Student: The target is a mycobacterial 4Fe-4S Wbl-type domain-containing protein: MSNNVATKDQPARRSVVDRIESNYTRFKLTATRPEGTDYPQCQKNPGIFETVETAVGKHIDRKRDLWSPDIEAAAEIRVFLGWCANCFMKTECLDDMIRADYTGIAGGEFLHKGVIQEPKDKK

The starting design is a 67-residue minibinder: SNLAELANYVSLEDMRKAFKIIRLYEKGMSYKDVIKKGRKEFRGKPGALMFFVRAFDLAVEEIKRNQ

Predicted structure:
Amino acid sequence: MSNNVATKDQPARRSVVDRIESNYTRFKLTATRPEGTDYPQCQKNPGIFETVETAVGKHIDRKRDLWSPDIEAAAEIRVFLGWCANCFMKTECLDDMIRADYTGIAGGEFLHKGVIQEPKDKK
Amino acid sequence: SNLAELANYVSLEDMRKAFKIIRLYEKGMSYKDVIKKGRKEFRGKPGALMFFVRAFDLAVEEIKRNQ
């Protein structure tokens, strides 16, 4: 027996979230994606993204120097920072991830719960 | 630069997941808890996470505007 799906769907279709989803779903289904659209390198490398995300979180919790070449995943972190330096979404990424209280690398910055981490007094 | 452009980097499936999570806000979940769920869902998928955050902020802003 079908429960009240149709009735509940009608009230939900009037919500703000339903209108936003409908608009952007329609946009995506009808828009022609430009050929050769560039993707951020971190999207092309989800394994490295997750490795860096996890490592940065661990280093922050352990109060390690994020800029040190001696920390776990330092090579991956350096590669990731280079990707951010050339990313066409750099500024938007940082802003969005600050709003998300993100911990990791975004827009070329280290974030801890949305707060940009600054190098310690190293001169 | 806008949400429509971000949709180019997100699968339709991940868009649906994003809005499913965003609806938890309408059901009473706090902003912070919705953000936490989205971060967990889109681990390893920075494009989807960016889309989720931007779409969620838009939804919250519009909900407040309609009160």

How does it sit?

Tutor: None of these binders has been made or tested, so structures and outcomes alike are predictions. The binder's first helix touches target Tyr24, Phe27 and Lys28, and its second lies along target Val17, Ile20 and Glu21. The third reaches target Ala100, while the fourth covers target Phe49 and the stretch from Met89 to Tyr102.

Student: What does changing binder methionine 15 to leucine do?

Tutor: The calculation disfavors it. Met15, in helix 2, touches target Tyr24 and Lys28, whereas leucine keeps only Tyr24. Methionine's longer reach probably matters.

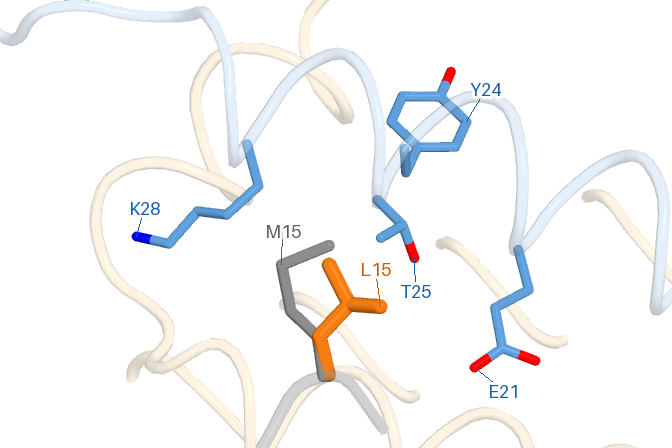
Methionine 15 to leucine near target Tyr24 and Lys28, with the old side chain gray, the new one orange and target residues blue. Only one of the repeated predictions is pictured each time, with dashes for its possible hydrogen bonds; the text counts only contacts that most of the models share.

Student: And glutamate 26 to arginine?

Tutor: This mutant is disfavored. Binder Glu26 hydrogen-bonds to target Ser15 and the backbone of Val17. Arginine touches both but bonds to neither, suggesting that this site wants a hydrogen-bond acceptor.

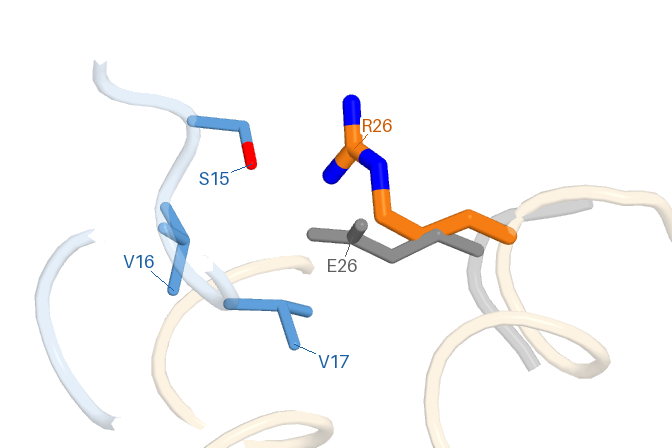
Glutamate 26 to arginine, beside target Ser15, Val16 and Val17.

Student: What about arginine 54 to methionine?

Tutor: It is favored and becomes the current lead. In helix 4, arginine forms a salt bridge with target Asp96 but sits near positively charged Arg99. Methionine instead rests against target Met89, Glu92, Cys93 and Asp96. Broader packing and less repulsion plausibly outweigh the lost bridge.

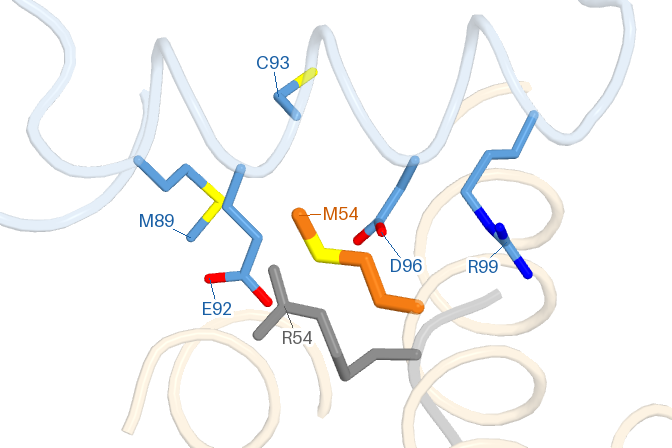
Arginine 54 to methionine, among target Met89, Glu92, Cys93, Asp96 and Arg99.

Student: Proline 46 to isoleucine?

Tutor: The calculation strongly disfavors that. In the current lead, Pro46 of helix 4 meets target Phe49, Glu50 and Glu53. Isoleucine keeps Phe49 but trades the glutamates for target Met97 and Tyr102. Proline's compact ring may seat the helix better.

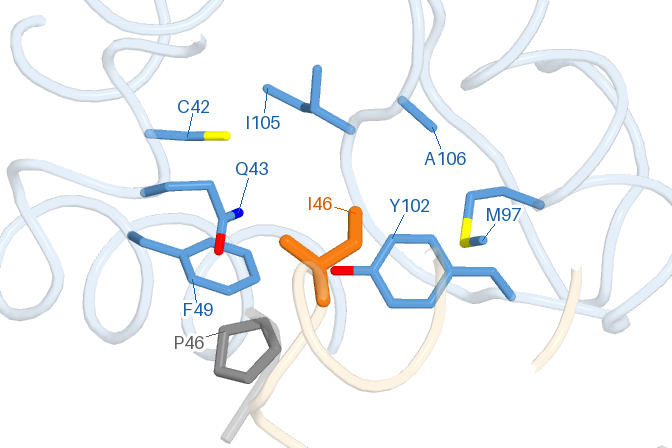
Proline 46 to isoleucine, with target Phe49, Met97 and Tyr102.

Student: How does serine 1 to lysine fare?

Tutor: It is heavily disfavored. The binder's terminal serine only grazes target Tyr24, and lysine merely brushes target Glu92. Such faint contacts don't explain the drop.

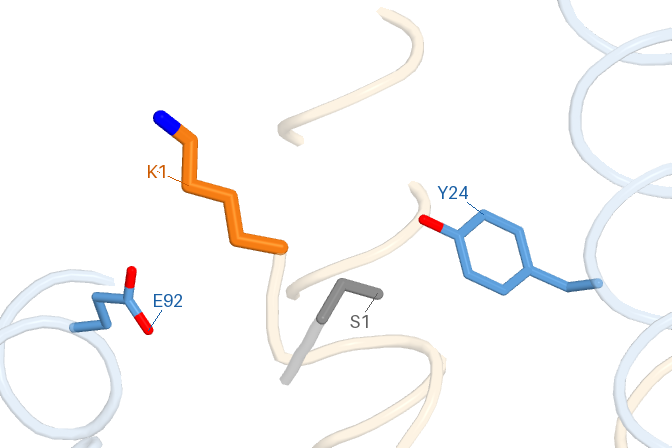
Serine 1 to lysine, with target Tyr24 and Glu92.

Student: And phenylalanine 19 to tyrosine?

Tutor: Strongly disfavored. Phe19, in helix 2, lies against target Val17, Ile20 and Glu21. Tyrosine gains a hydrogen bond to target Thr25 but loses Ile20, so accommodating the hydroxyl may cost valuable nonpolar contact.

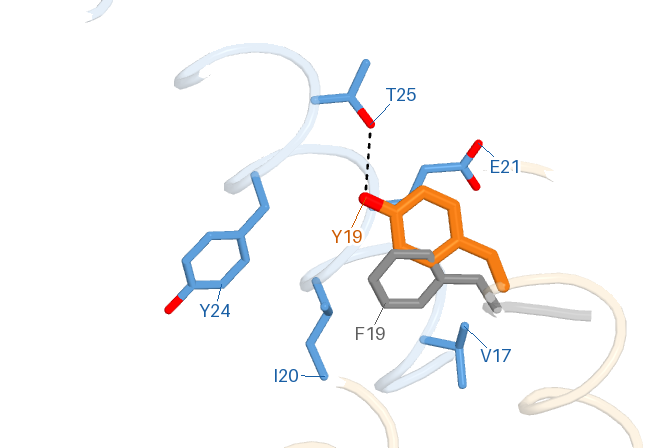
Phenylalanine 19 to tyrosine, near target Val17, Ile20, Glu21 and Thr25.

Student: What about serine 1 to tyrosine?

Tutor: The calculation disfavors it by a wide margin. The mutant cannot be reliably placed on the target, and serine's glancing contact with target Tyr24 offers no explanation.

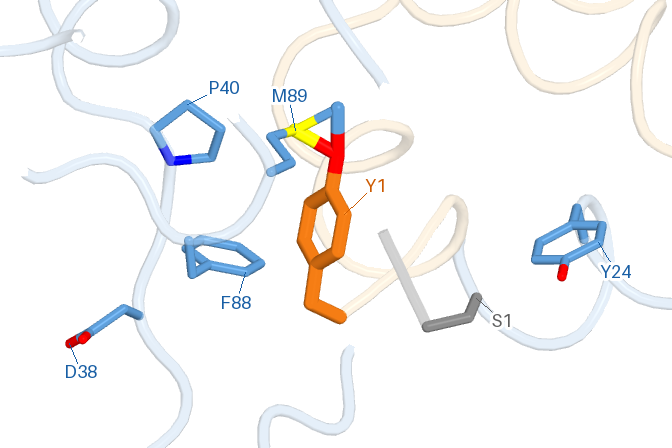
Serine 1 to tyrosine, with target Tyr24, Phe88 and Met89.

Student: Isoleucine 35 to lysine?

Tutor: That edit is strongly disfavored. Ile35, in helix 3, touches target Ala100, while the mutant has no dependable placement. A charge may be poorly tolerated against that small nonpolar residue.

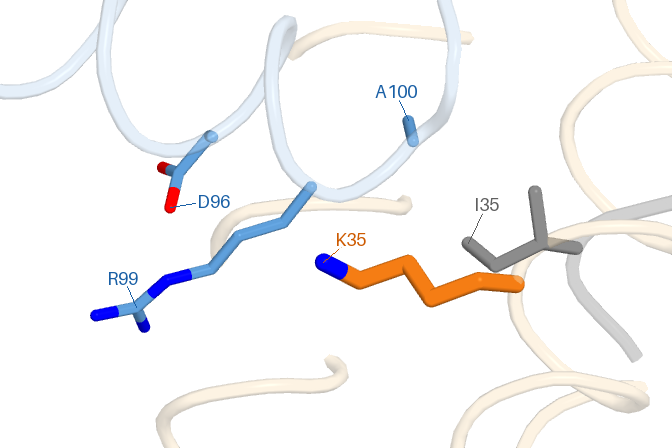
Isoleucine 35 to lysine, near target Asp96, Arg99 and Ala100.

Student: What happens with valine 53 to glutamate?

Tutor: It is sharply disfavored. Binder Val53 nestles against target Asp96, Met97 and Ala100. The mutant's position is uncertain, but glutamate would presumably bring negative charge into a partly nonpolar site beside an aspartate.

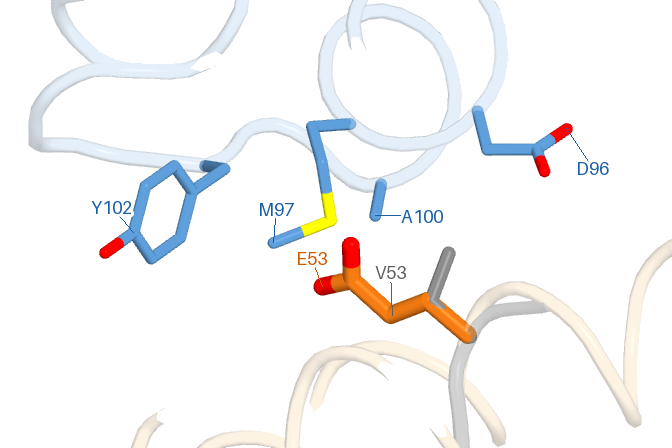
Valine 53 to glutamate, with the mutant laid onto the earlier design's pose beside target Asp96, Met97 and Ala100.

Student: And glycine 47 to asparagine?

Tutor: The calculation favors it, so it joins Met54 in the current lead. Glycine, in helix 4, hardly reaches target Gln43 and Phe49. Asparagine contacts both, plus the target's Pro46, and hydrogen-bonds to Gln43's side chain and backbone. It seems to fill unused space with suitable polar chemistry.

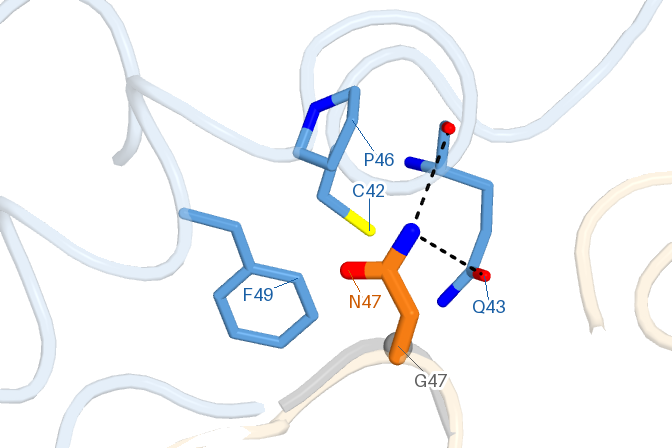
Glycine 47 to asparagine, beside target Gln43, Pro46 and Phe49.

Student: Tyrosine 9 to leucine?

Tutor: This mutant is heavily disfavored. In the current lead, Tyr9 of helix 1 hydrogen-bonds to target Arg33 and touches Gln43 and Lys44. Leucine meets target Tyr39 and Gln43 without that bond. Losing the ring, the hydroxyl or both could be responsible.

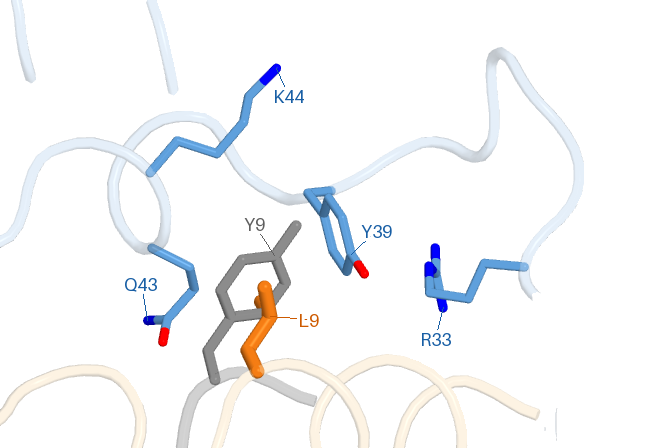
Tyrosine 9 to leucine, among target Arg33, Tyr39, Gln43 and Lys44.

Student: How about phenylalanine 19 to aspartate?

Tutor: The calculation strongly disfavors it. Aspartate gives up target Ile20 and Glu21 for a salt bridge with target Arg19, and the binder shifts. Both replacements here lose Ile20, which supports a need for nonpolar contact.

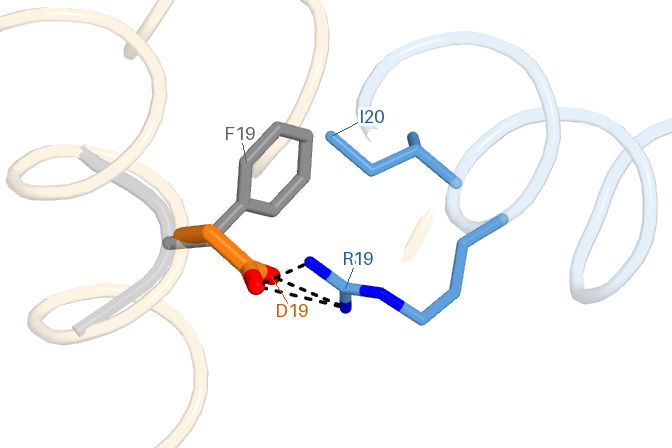
Phenylalanine 19 to aspartate, with the old binder laid onto the new pose near target Arg19 and Ile20.

Student: Glutamate 5 to aspartate?

Tutor: It comes out about even and isn't kept. Either acid in helix 1 pairs with target Arg33 and touches Phe88. Aspartate also reaches target Tyr39, without evident benefit.

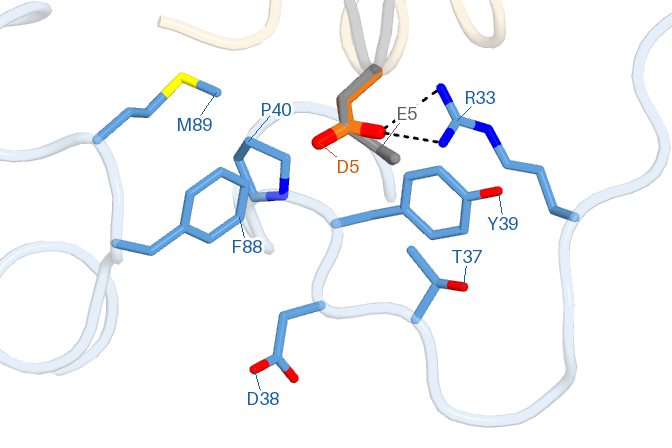
Glutamate 5 to aspartate, near target Arg33, Tyr39 and Phe88.

Student: What does glutamate 26 to tyrosine do?

Tutor: It is disfavored. Tyrosine stays against target Val17 but loses the hydrogen bonds to target Ser15 and the backbone of Val16 and Val17. As with arginine, contact alone apparently cannot replace the carboxylate's bonds.

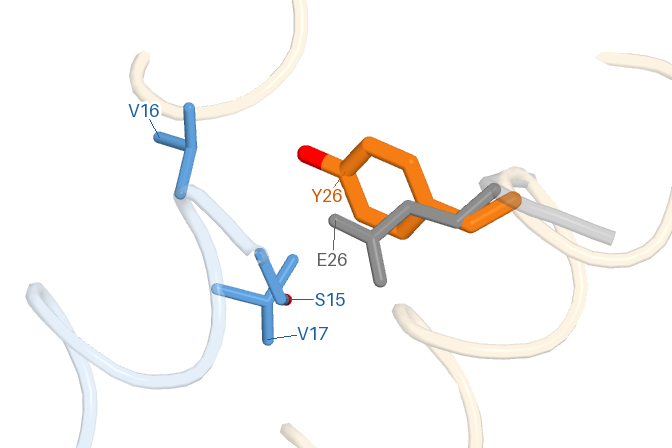
Glutamate 26 to tyrosine, beside target Ser15, Val16 and Val17.

Student: And asparagine 8 to leucine?

Tutor: This edit is favored and enters the current lead. Asparagine, in helix 1, touches target Arg33. Leucine instead lies against target Phe27, and its backbone hydrogen-bonds to target Lys28. Nonpolar contact with the ring plausibly helps, even though binder Asn47 loses hydrogen bonding to target Gln43.

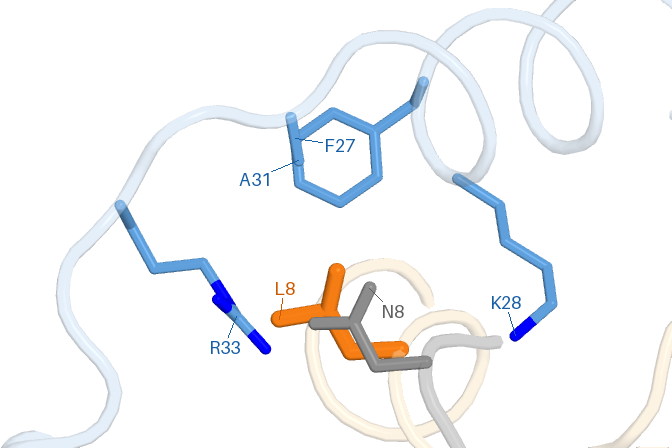
Asparagine 8 to leucine, with target Phe27, Lys28 and Arg33.

Student: Aspartate 57 to glutamate?

Tutor: The calculation has no real preference, so aspartate stays. Both acids in helix 4 form a salt bridge with target Arg99 while sitting against the like-charged target Asp96.

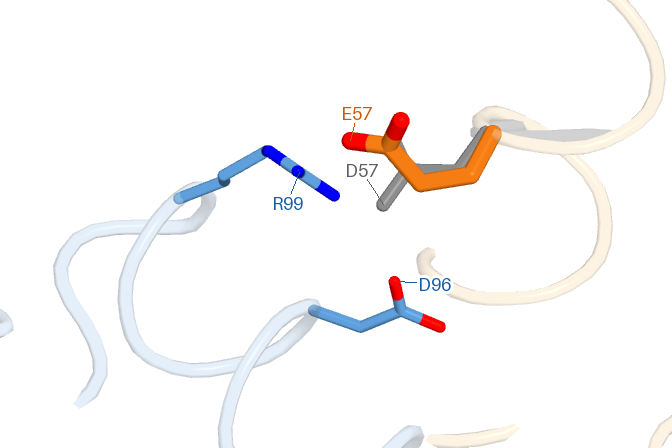
Aspartate 57 to glutamate, beside target Asp96 and Arg99.

Student: What about arginine 23 to lysine?

Tutor: The result is essentially unchanged, and arginine remains. Binder Arg23 pairs with target Asp18 and Glu21, lysine only with Asp18, and both touch target Val17. The second salt bridge seems dispensable.

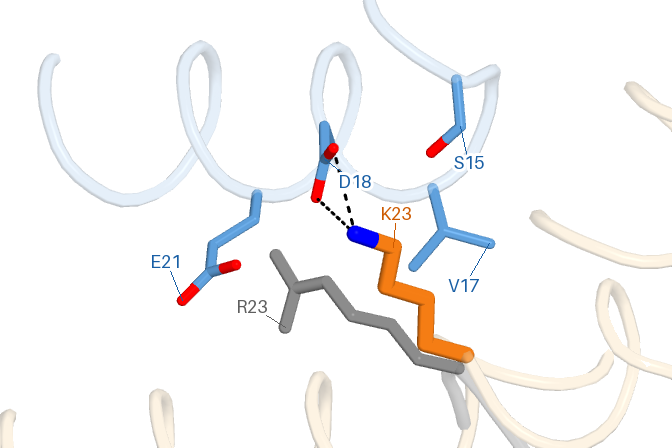
Arginine 23 to lysine, near target Val17, Asp18 and Glu21.

Student: And proline 46 to tyrosine?

Tutor: It is strongly disfavored. Tyrosine keeps target Phe49 but exchanges target Glu50 and Glu53 for Cys42 and Tyr102. Binder Leu6 and Tyr9 also lose target Gln43. Like isoleucine, it may be too bulky to preserve the fit.

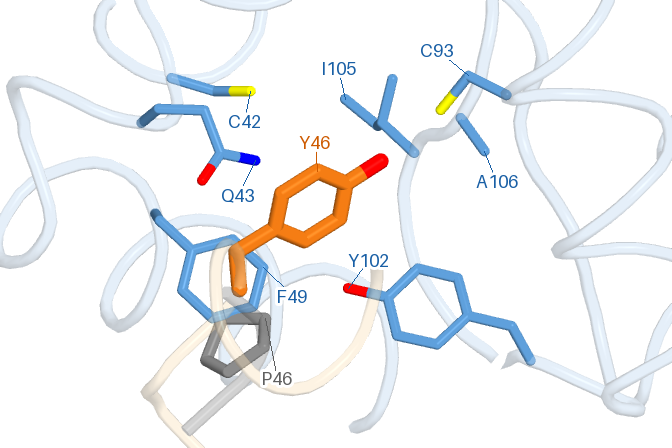
Proline 46 to tyrosine, with target Cys42, Phe49 and Tyr102.

Student: Which design is best overall?

Tutor: The one combining arginine 54 to methionine, glycine 47 to asparagine and asparagine 8 to leucine. The calculation strongly favors it over the start: SNLAELALYVSLEDMRKAFKIIRLYEKGMSYKDVIKKGRKEFRGKPNALMFFVMAFDLAVEEIKRNQ

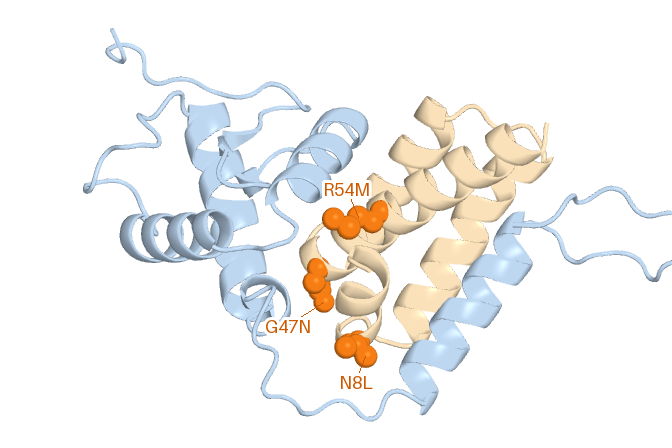
The final complex, with the target pale blue, the binder pale orange and the changed side chains Leu8, Asn47 and Met54 as orange spheres.

Student: So what does this target want from a binder?

Tutor: The predictions favor nonpolar side chains at binder position 54, against target Met89 and Cys93, and at position 8, against target Phe27. At position 47 they prefer asparagine to glycine, though only its contact with target Phe49 persists in the final design.

They also favor keeping binder Phe19 against target Ile20, a long Met15 reaching target Lys28, and Glu26 accepting hydrogen bonds around target Ser15. The binder's aromatic Tyr9 and compact Pro46 are preferred to the replacements tried. Its salt bridges at positions 5, 23 and 57 tolerate swaps that preserve charge, but gain nothing from them.

The predictions argue against lysine at binder position 35 or glutamate at 53, both facing target Ala100, and against polar groups at 19 or bulk at 46. They also disfavor lysine or tyrosine in place of binder Ser1, so even a residue with little contact may not be free to change.